The site on this DNA-binding transcriptional MerR regulator from Actinomycetes posed a problem of mixed chemistry. Arginines and a lysine lay beside glutamates and a few nonpolar side chains, so a binder had to pair charges that water already solvates well while covering small hydrophobic patches.

Target sequence: MRIGELARLAQLSPKAIRRYEALGLVAPERHSNGFREYDEHTVRLVREIRSLNRLGIPVEETRPFLDCLATGGEHVDDCPASLAEYQRTIDALTAEIDALTARRDALTDRLREAAHRHSSTRTLPWPTAVSALRPSSGGDGTTRPTERTPHKPTESKESR

Starting minibinder, 77 residues: SRERRLERQIRNARRLLRRARRVRAGRASGSASQWEDMSEADREEAIDDLEYYEPNLRVLRAKLREARRARRAREAQ

This is the structural model for those sequences.
């Protein structure tokens, strides 16, 4: 099959197929006139690369999975090198989740502090609309005004 | 290593670009073939190959230069 049909069957662009070939991940048969011919095995390989990439594995890191199939693996992840790449990708995603969580928590703390200041300054000659920024009601386990919560690890990361 | 991976990718991209140039010039696989004897779809594929592999090779070469600079900077410390 030609590159257009392969791209259609794999739900990719022809540009993506060219990228995979340039990375050395797929290799078509070539006619004497230089045109590409892809087989059904290549459709499987391209679909596997796409599936792995959707999980967060960079396309250029998918070689171990294809090598696993080439050495007789029934699945792309039957080999230790495949599992190592899974673990590396999981670790990278976990680190990114942790970094984003820390950023969100820091911003949440800033919002809470600002809301408390606005609530505490209700006697200023400011428009009533500013007082509509309601602070969180309870920090530290009272339903009464404003007790600070004793610490969690996130509180130790930033100045208060 | 990243450098060895990029070197292999550059060799592969050069091969693909050279082949694409031969198809565009009507000399695919060393045989004389006229560009005019190709179907429109085949001509479009050959043009698309050139439009991909020329800039792709430039990008890969730039990445290799950066990787080599980074290694030399580490070795100098």
């Amino acid at each position: 099959m030609r590159i257009g049909e392969l791209a259609r069957l794999a739900q990719l662009s022809p540009k993506a197929i060219r990228r995979y070939e340039a990375l050395g991940l797929v290799a078509p048969e070539r006619h004497s006139n230089g045109f590409r011919e892809y087989d059904e095995h290549t459709v499987r390989l391209v679909r596997e690369i796409r599936s792995l990439n959707r999980l967060g594995i960079p396309v250029e890191e998918t070689r171990p999975f294809l090598d696993c199939l080439a050495t007789g693996g029934e699945h792309v992840d039957d080999c230790p090198a495949s599992l190592a790449e899974y673990q590396r990708t999981i670790d990278a995603l976990t680190a990114e989740i942790d970094a984003l969580t820390a950023r969100r928590d820091a911003l949440t703390d800033r919002l809470r502090e600002a809301a408390h200041r606005h609530s505490s300054t209700r006697t200023l000659p400011w428009p009533t609309a500013v007082s509509a920024l309601r602070p969180s009601s309870g920090g530290d386990g009272t339903t009464r005004p404003t007790e600070r919560t004793p610490h969690k690890p996130t509180e130790s990361k930033e100045s208060r | 290593s990243r450098e060895r991976r990029l070197e292999r990718q550059i060799r592969n991209a050069r091969r693909l670009l050279r082949r694409a140039r031969r198809v565009r010039a009507g000399r695919a696989s060393g045989s004389a073939s006229q560009w005019e004897d190709m179907s429109e779809a085949d001509r479009e594929e050959a043009i698309d190959d050139l439009e991909y592999y020329e800039p792709n090779l430039r990008v890969l070469r730039a990445k290799l230069r950066e990787a080599r600079r980074a290694r030399r900077a580490r070795e100098a410390q």

All structures and binding outcomes here were computed, and none was measured. In the starting model, binder helix 1 ran past target A22, L23 and F35, while helix 2 faced target R2, R18 and R36. Each round began from the template, the best design up to that point.

## Round 1: N12F/L16Y/S29L

I evaluated N12F/L16Y/S29L, and this binder was predicted to bind far more weakly than the template. Binder N12 had hydrogen-bonded to the backbone of target E21 and A22, with L16 resting against both, and loop residue S29 had bonded to the backbone of target S32. The variant had no reliable placement. Lost polar groups and added bulk were plausible causes, though not separable.

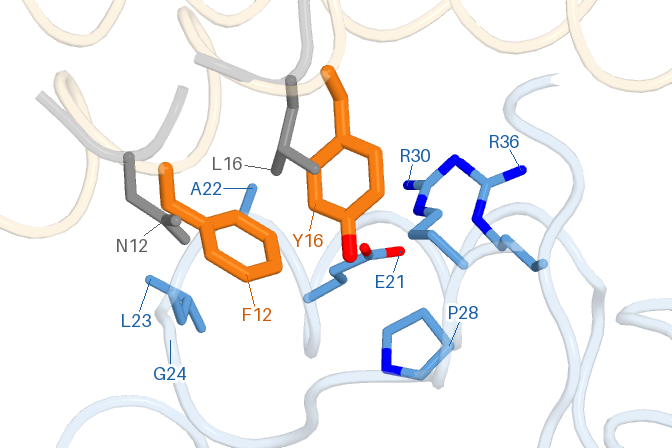
L16Y and N12F overlaid on the template's pose near target E21, A22 and R30, with old side chains gray, new ones orange and target residues blue. Throughout, dashed lines are the polar contacts of just the one model drawn; the text follows the consensus of the predictions, so the two can differ.

## Round 2: Q9W

The thing to know about Q9W was that it greatly weakened the predicted interaction. Q9, on helix 1, had rested against target L23, and the variant gave no trustworthy pose. The large indole may have been hard to accommodate in this template.

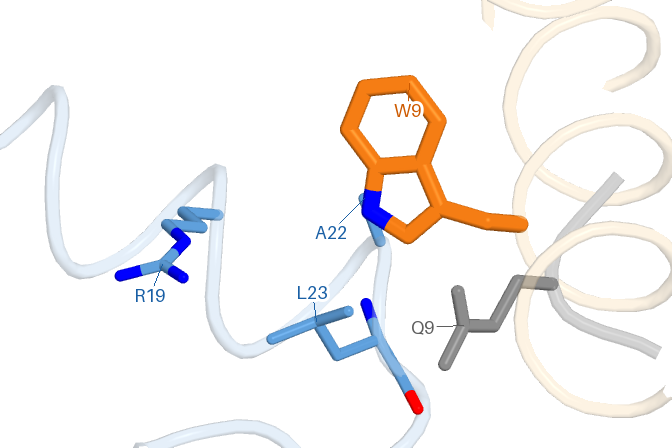
Q9W overlaid on the template's pose near target R19, A22 and L23.

## Round 3: A13N

My reading of the prediction was that A13N greatly strengthened binding. In helix 1, alanine had made no lasting contact, and asparagine only grazed target A22, while binder N12 lost its bond to the target E21 backbone. These contacts did not explain the gain. A13N was carried forward.

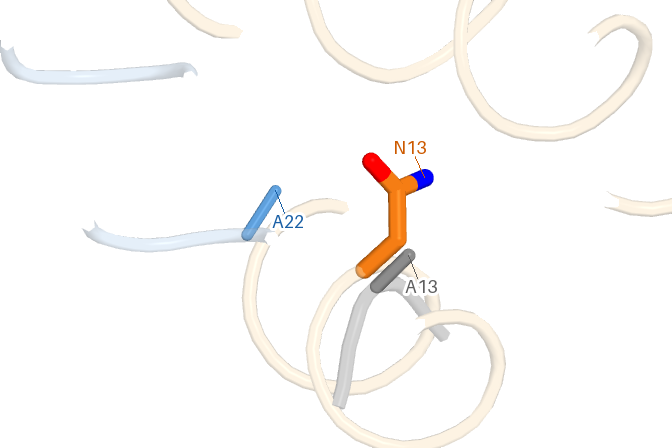
A13N beside target A22.

## Round 4: V23S

V23S likely disfavored complex formation, by the computed result. V23, in helix 1, had covered target G34. Serine held no steady contact, and binder A28 also left target N33, suggesting that the nonpolar valine helped seat this region.

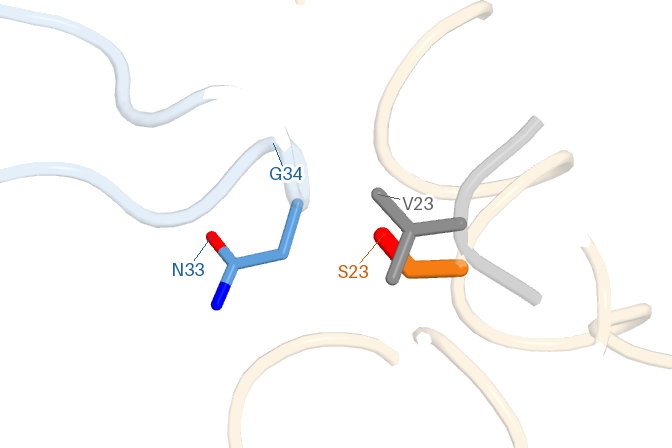
V23S near target N33 and G34.

## Round 5: S33P

The S33P variant's predicted binding outperformed the template's. Neither residue at this loop position consistently touched the target, but binder Y53 gained a hydrogen bond to target E21. Proline may have stiffened the loop in a useful shape. S33P joined A13N in the template.

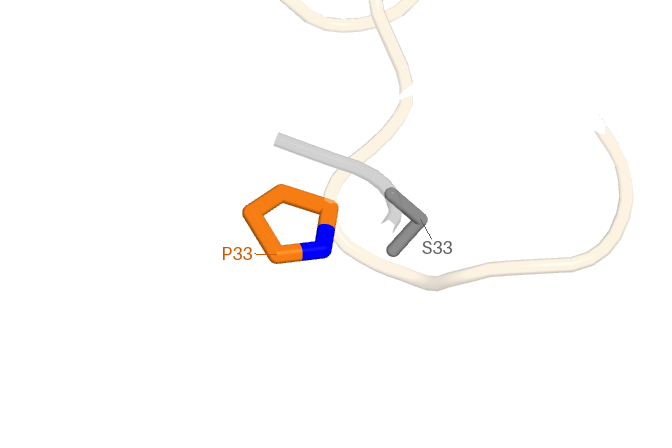
S33P, with no target residue close enough to draw.

## Round 6: E45Y

I evaluated E45Y, and modelled binding was far weaker than the template's. E45, on helix 2, had formed salt bridges with target R2 and R36 and leaned on I3. No dependable pose emerged, probably because a neutral ring could not replace a carboxylate between two arginines.

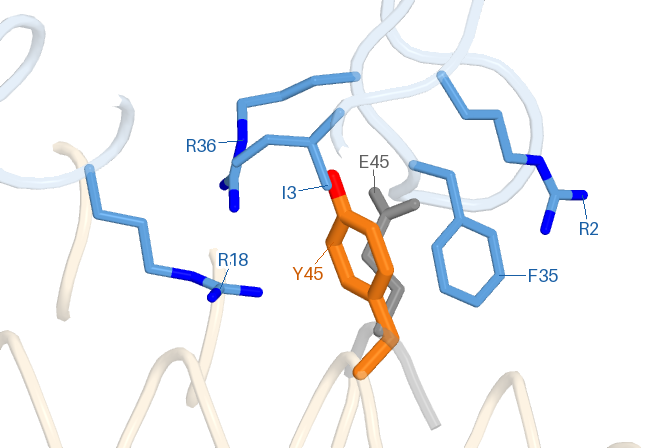
E45Y among target R2, I3 and R36.

## Round 7: R5Y/N13L/D49H

The main point about R5Y/N13L/D49H was that it sharply weakened the computed interaction. On helix 1, R5 had paired with target E61 and N13 had brushed A22. On helix 2, D49 had bridged target R18 and R36. The complex could not be modelled convincingly. Lost charge pairs were a likely cause, but no single replacement could be blamed.

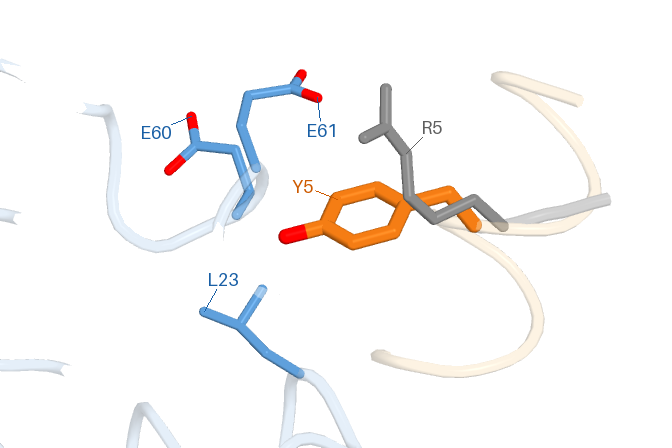
R5Y overlaid on the template's pose near target L23, E60 and E61.

## Round 8: R5E

My guess from the model was that R5E left binding about unchanged. The salt bridge to target E61 gave way to a glancing contact with L23, and binder R8 came near the like-charged target R63. The bridge thus appeared dispensable, although the template kept R5.

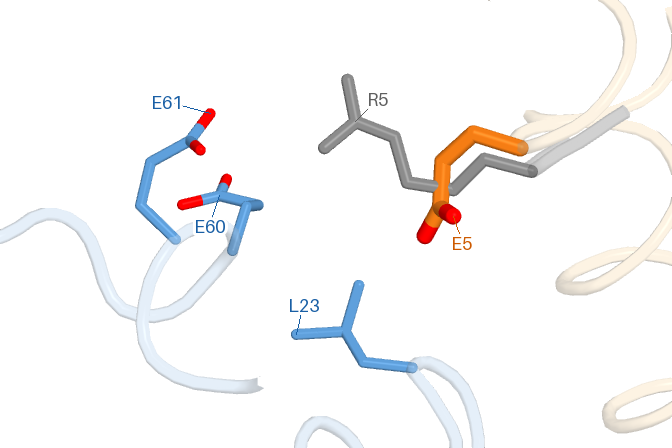
R5E near target L23, E60 and E61.

## Round 9: Q9V/R27L/D49E

Q9V/R27L/D49E was predicted to disfavor complex formation strongly. Binder Q9 had contacted target L23, loop residue R27 had no regular partner, and D49 had paired with target R18 and R36. The variant's pose was uncertain. Glutamate preserved the charge but may have reached too far, though the other replacements could equally have been responsible.

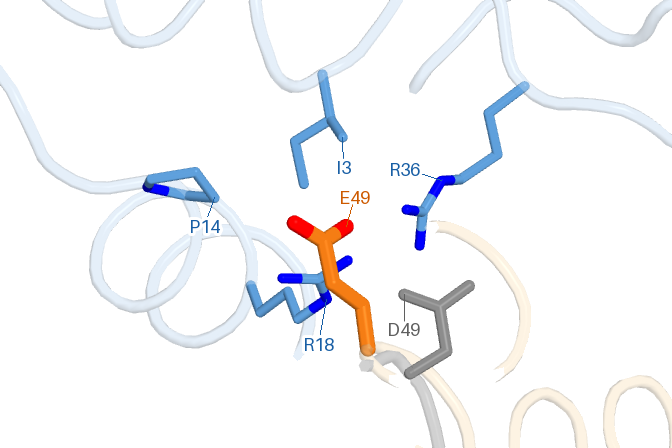
D49E overlaid on the template's pose near target R18 and R36.

## Round 10: D48P

The D48P variant's computed binding fell far below the template's. Both residues only skimmed target R18, yet binder V23 and M38 lost contact with target F35, and binder E45 with target I3. Proline, lacking a backbone NH, probably distorted helix 2.

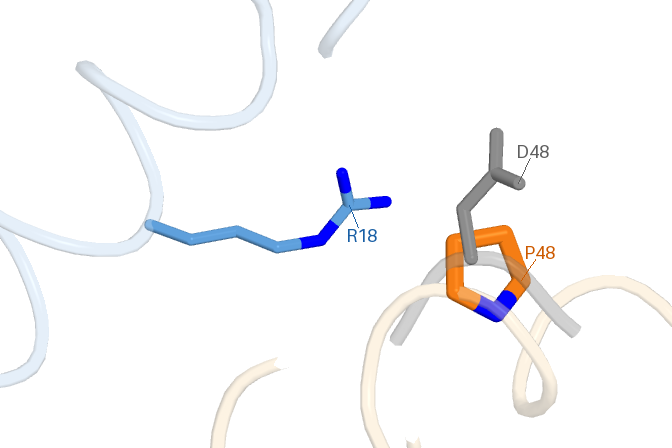
D48P beside target R18.

## Round 11: M38L

I evaluated M38L, and this binder was expected to bind about as strongly as the template. Both side chains reached from the loop onto target F35, so either nonpolar shape seemed adequate. M38 stayed.

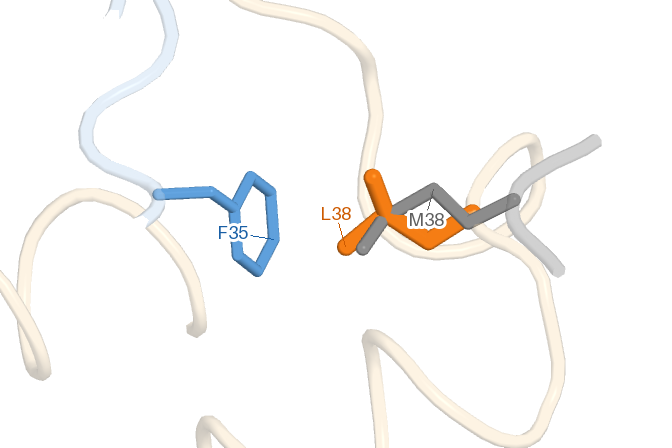
M38L beside target F35.

## Round 12: N56D

The thing to note about N56D was that it severely weakened the predicted interaction. N56, on helix 2, had made only marginal contact with target A22, and the variant could not be placed reliably. A charge may be costly here, but so faint a contact explained little.

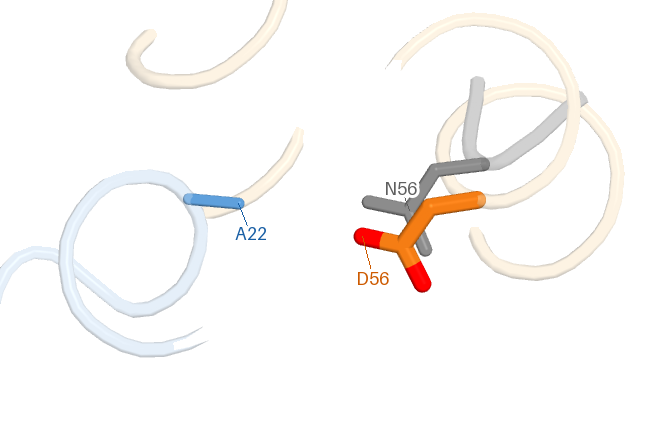
N56D overlaid on the template's pose beside target A22.

## Round 13: Y52D

My reading was that Y52D greatly weakened modelled binding. Y52, on helix 2, had lain across target K15, R18 and R19. Aspartate formed salt bridges with K15 and R18 but stayed packed only against K15. Binder N12 traded packing for backbone bonds and L16 gained contact with target A22, while V23 lost target F35 and Y53 its bond to target E21. The new charge pairs apparently could not replace a ring covering the long basic side chains.

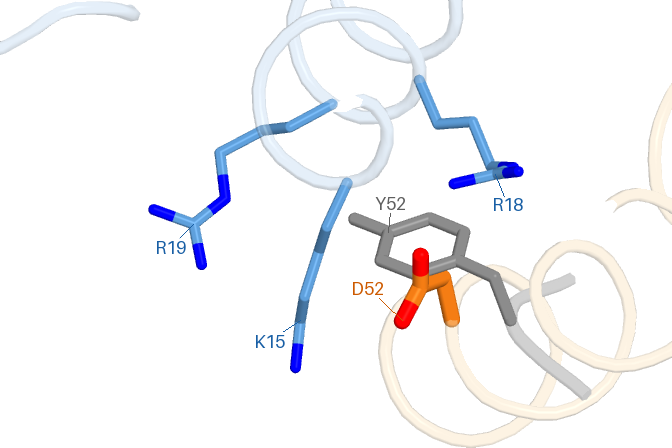
Y52D against target K15, R18 and R19.

## Round 14: E45A

E45A likely disfavored complex formation, by a wide computed margin. Alanine removed the carboxylate that had joined target R2 and R36 and most of the chain that had met I3, leaving no credible pose. Together with E45Y, this suggested a need for the acid itself.

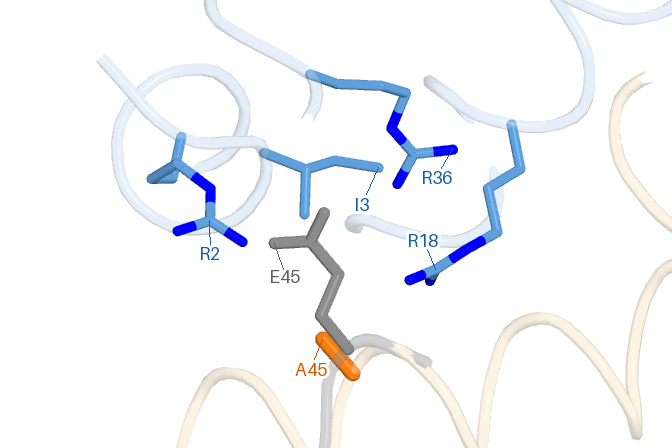
E45A overlaid on the template's pose near target R2, I3 and R36.

## Round 15: R58A

The R58A variant's predicted binding paralleled the template's. Neither side chain at this helix 2 position steadily engaged the target, consistent with the neutral result. R58 was retained.

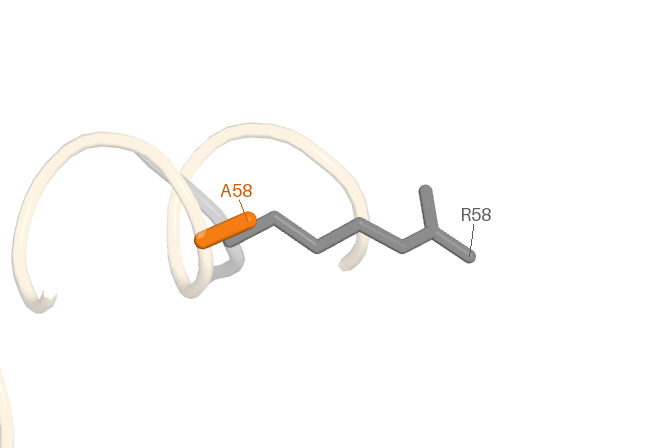
R58A, with no target residue near enough to show.

## Round 16: Q9W/S29G/P55D

I evaluated Q9W/S29G/P55D, and this binder was predicted to bind more strongly than the template. W9 kept the contact with target L23 and extended onto E60. G29 lightly touched target S32, and D55, like the proline before it, had no stable partner. Binder N12 exchanged packing for bonds to the target E21 and A22 backbone, and L16 met A22, while M38 left target F35 and Y53 lost its bond to target E21.

The broader indole surface, a more flexible loop or the removal of proline from helix 2 could each have helped. Since Q9W alone had fared badly in the starting design, its fit apparently depended on the surrounding sequence. All three replacements entered the template.

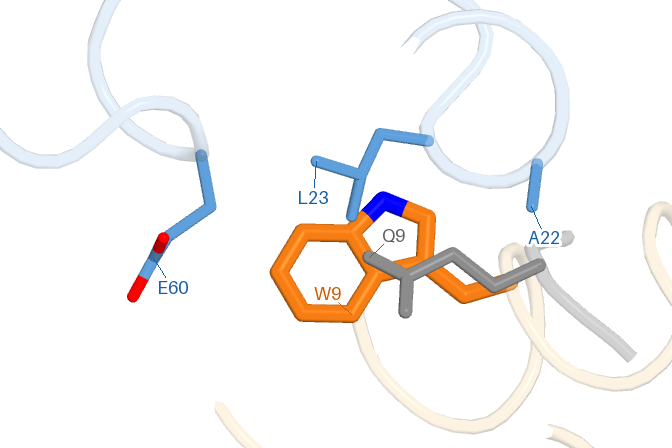
Q9W near target A22, L23 and E60.

## Round 17: R19Y/E45Y/Y52E

The thing to know about R19Y/E45Y/Y52E was that it greatly weakened the modelled interaction. Binder R19, on helix 1, had lain against target R30 despite their like charges. E45 had bridged target R2 and R36, and Y52 had covered target K15, R18 and R19. No reliable pose remained. The result matched earlier losses at positions 45 and 52 and left R19Y's own effect unknown.

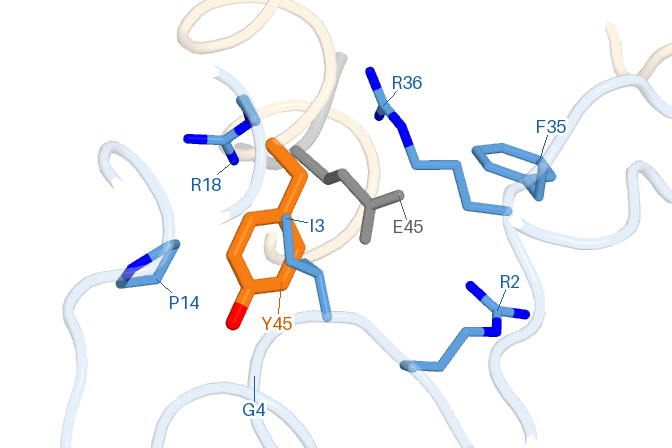
E45Y among target R2, I3, F35 and R36.

## Round 18: Y52D

My reading of the prediction was that Y52D greatly weakened binding in this template too. Aspartate packed against and formed salt bridges with target K15 and R18, but lost target R19. Binder D55 gained a salt bridge to target K15, and Y53 a hydrogen bond to target E21. Again, extra polar contacts seemed a poor exchange for the ring.

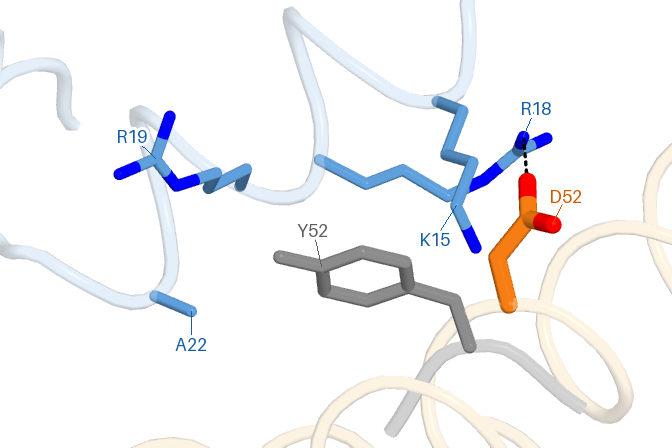
Y52D near target K15, R18, R19 and A22.

## The resulting design

The best design was the round 16 variant, Q9W/A13N/S29G/S33P/P55D relative to the start, with far better predicted binding and a confidently modelled interface.

Final sequence: SRERRLERWIRNNRRLLRRARRVRAGRAGGSAPQWEDMSEADREEAIDDLEYYEDNLRVLRAKLREARRARRAREAQ

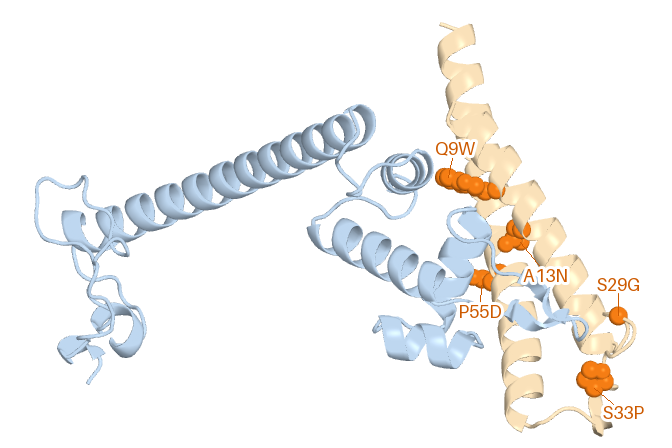
The whole final complex, with the target pale blue, the binder pale orange and side chains that differ from the start as orange spheres.

The predictions favored a helix 2 that met the target's basic patch with both acids and aromatics. Binder D42, E45 and D49 paired with the cluster of target R2, R18 and R36, while Y52 and Y53 lay against basic side chains. Single replacements supported E45 and Y52 most directly. On helix 1, the models favored nonpolar V23 at target G34 and F35, and asparagine at position 13. Binder N12 and L16 held target E21 and A22, and W9 fitted against target L23 only alongside other changes. Proline was preferred at binder loop position 33.

Binder positions 5, 38 and 58 tolerated the single replacements tried. The predictions argued against removing the acid at 45, shrinking V23 to serine, putting proline at 48 or aspartate at 56, and trading the ring at 52 for a charge, however complementary that charge looked.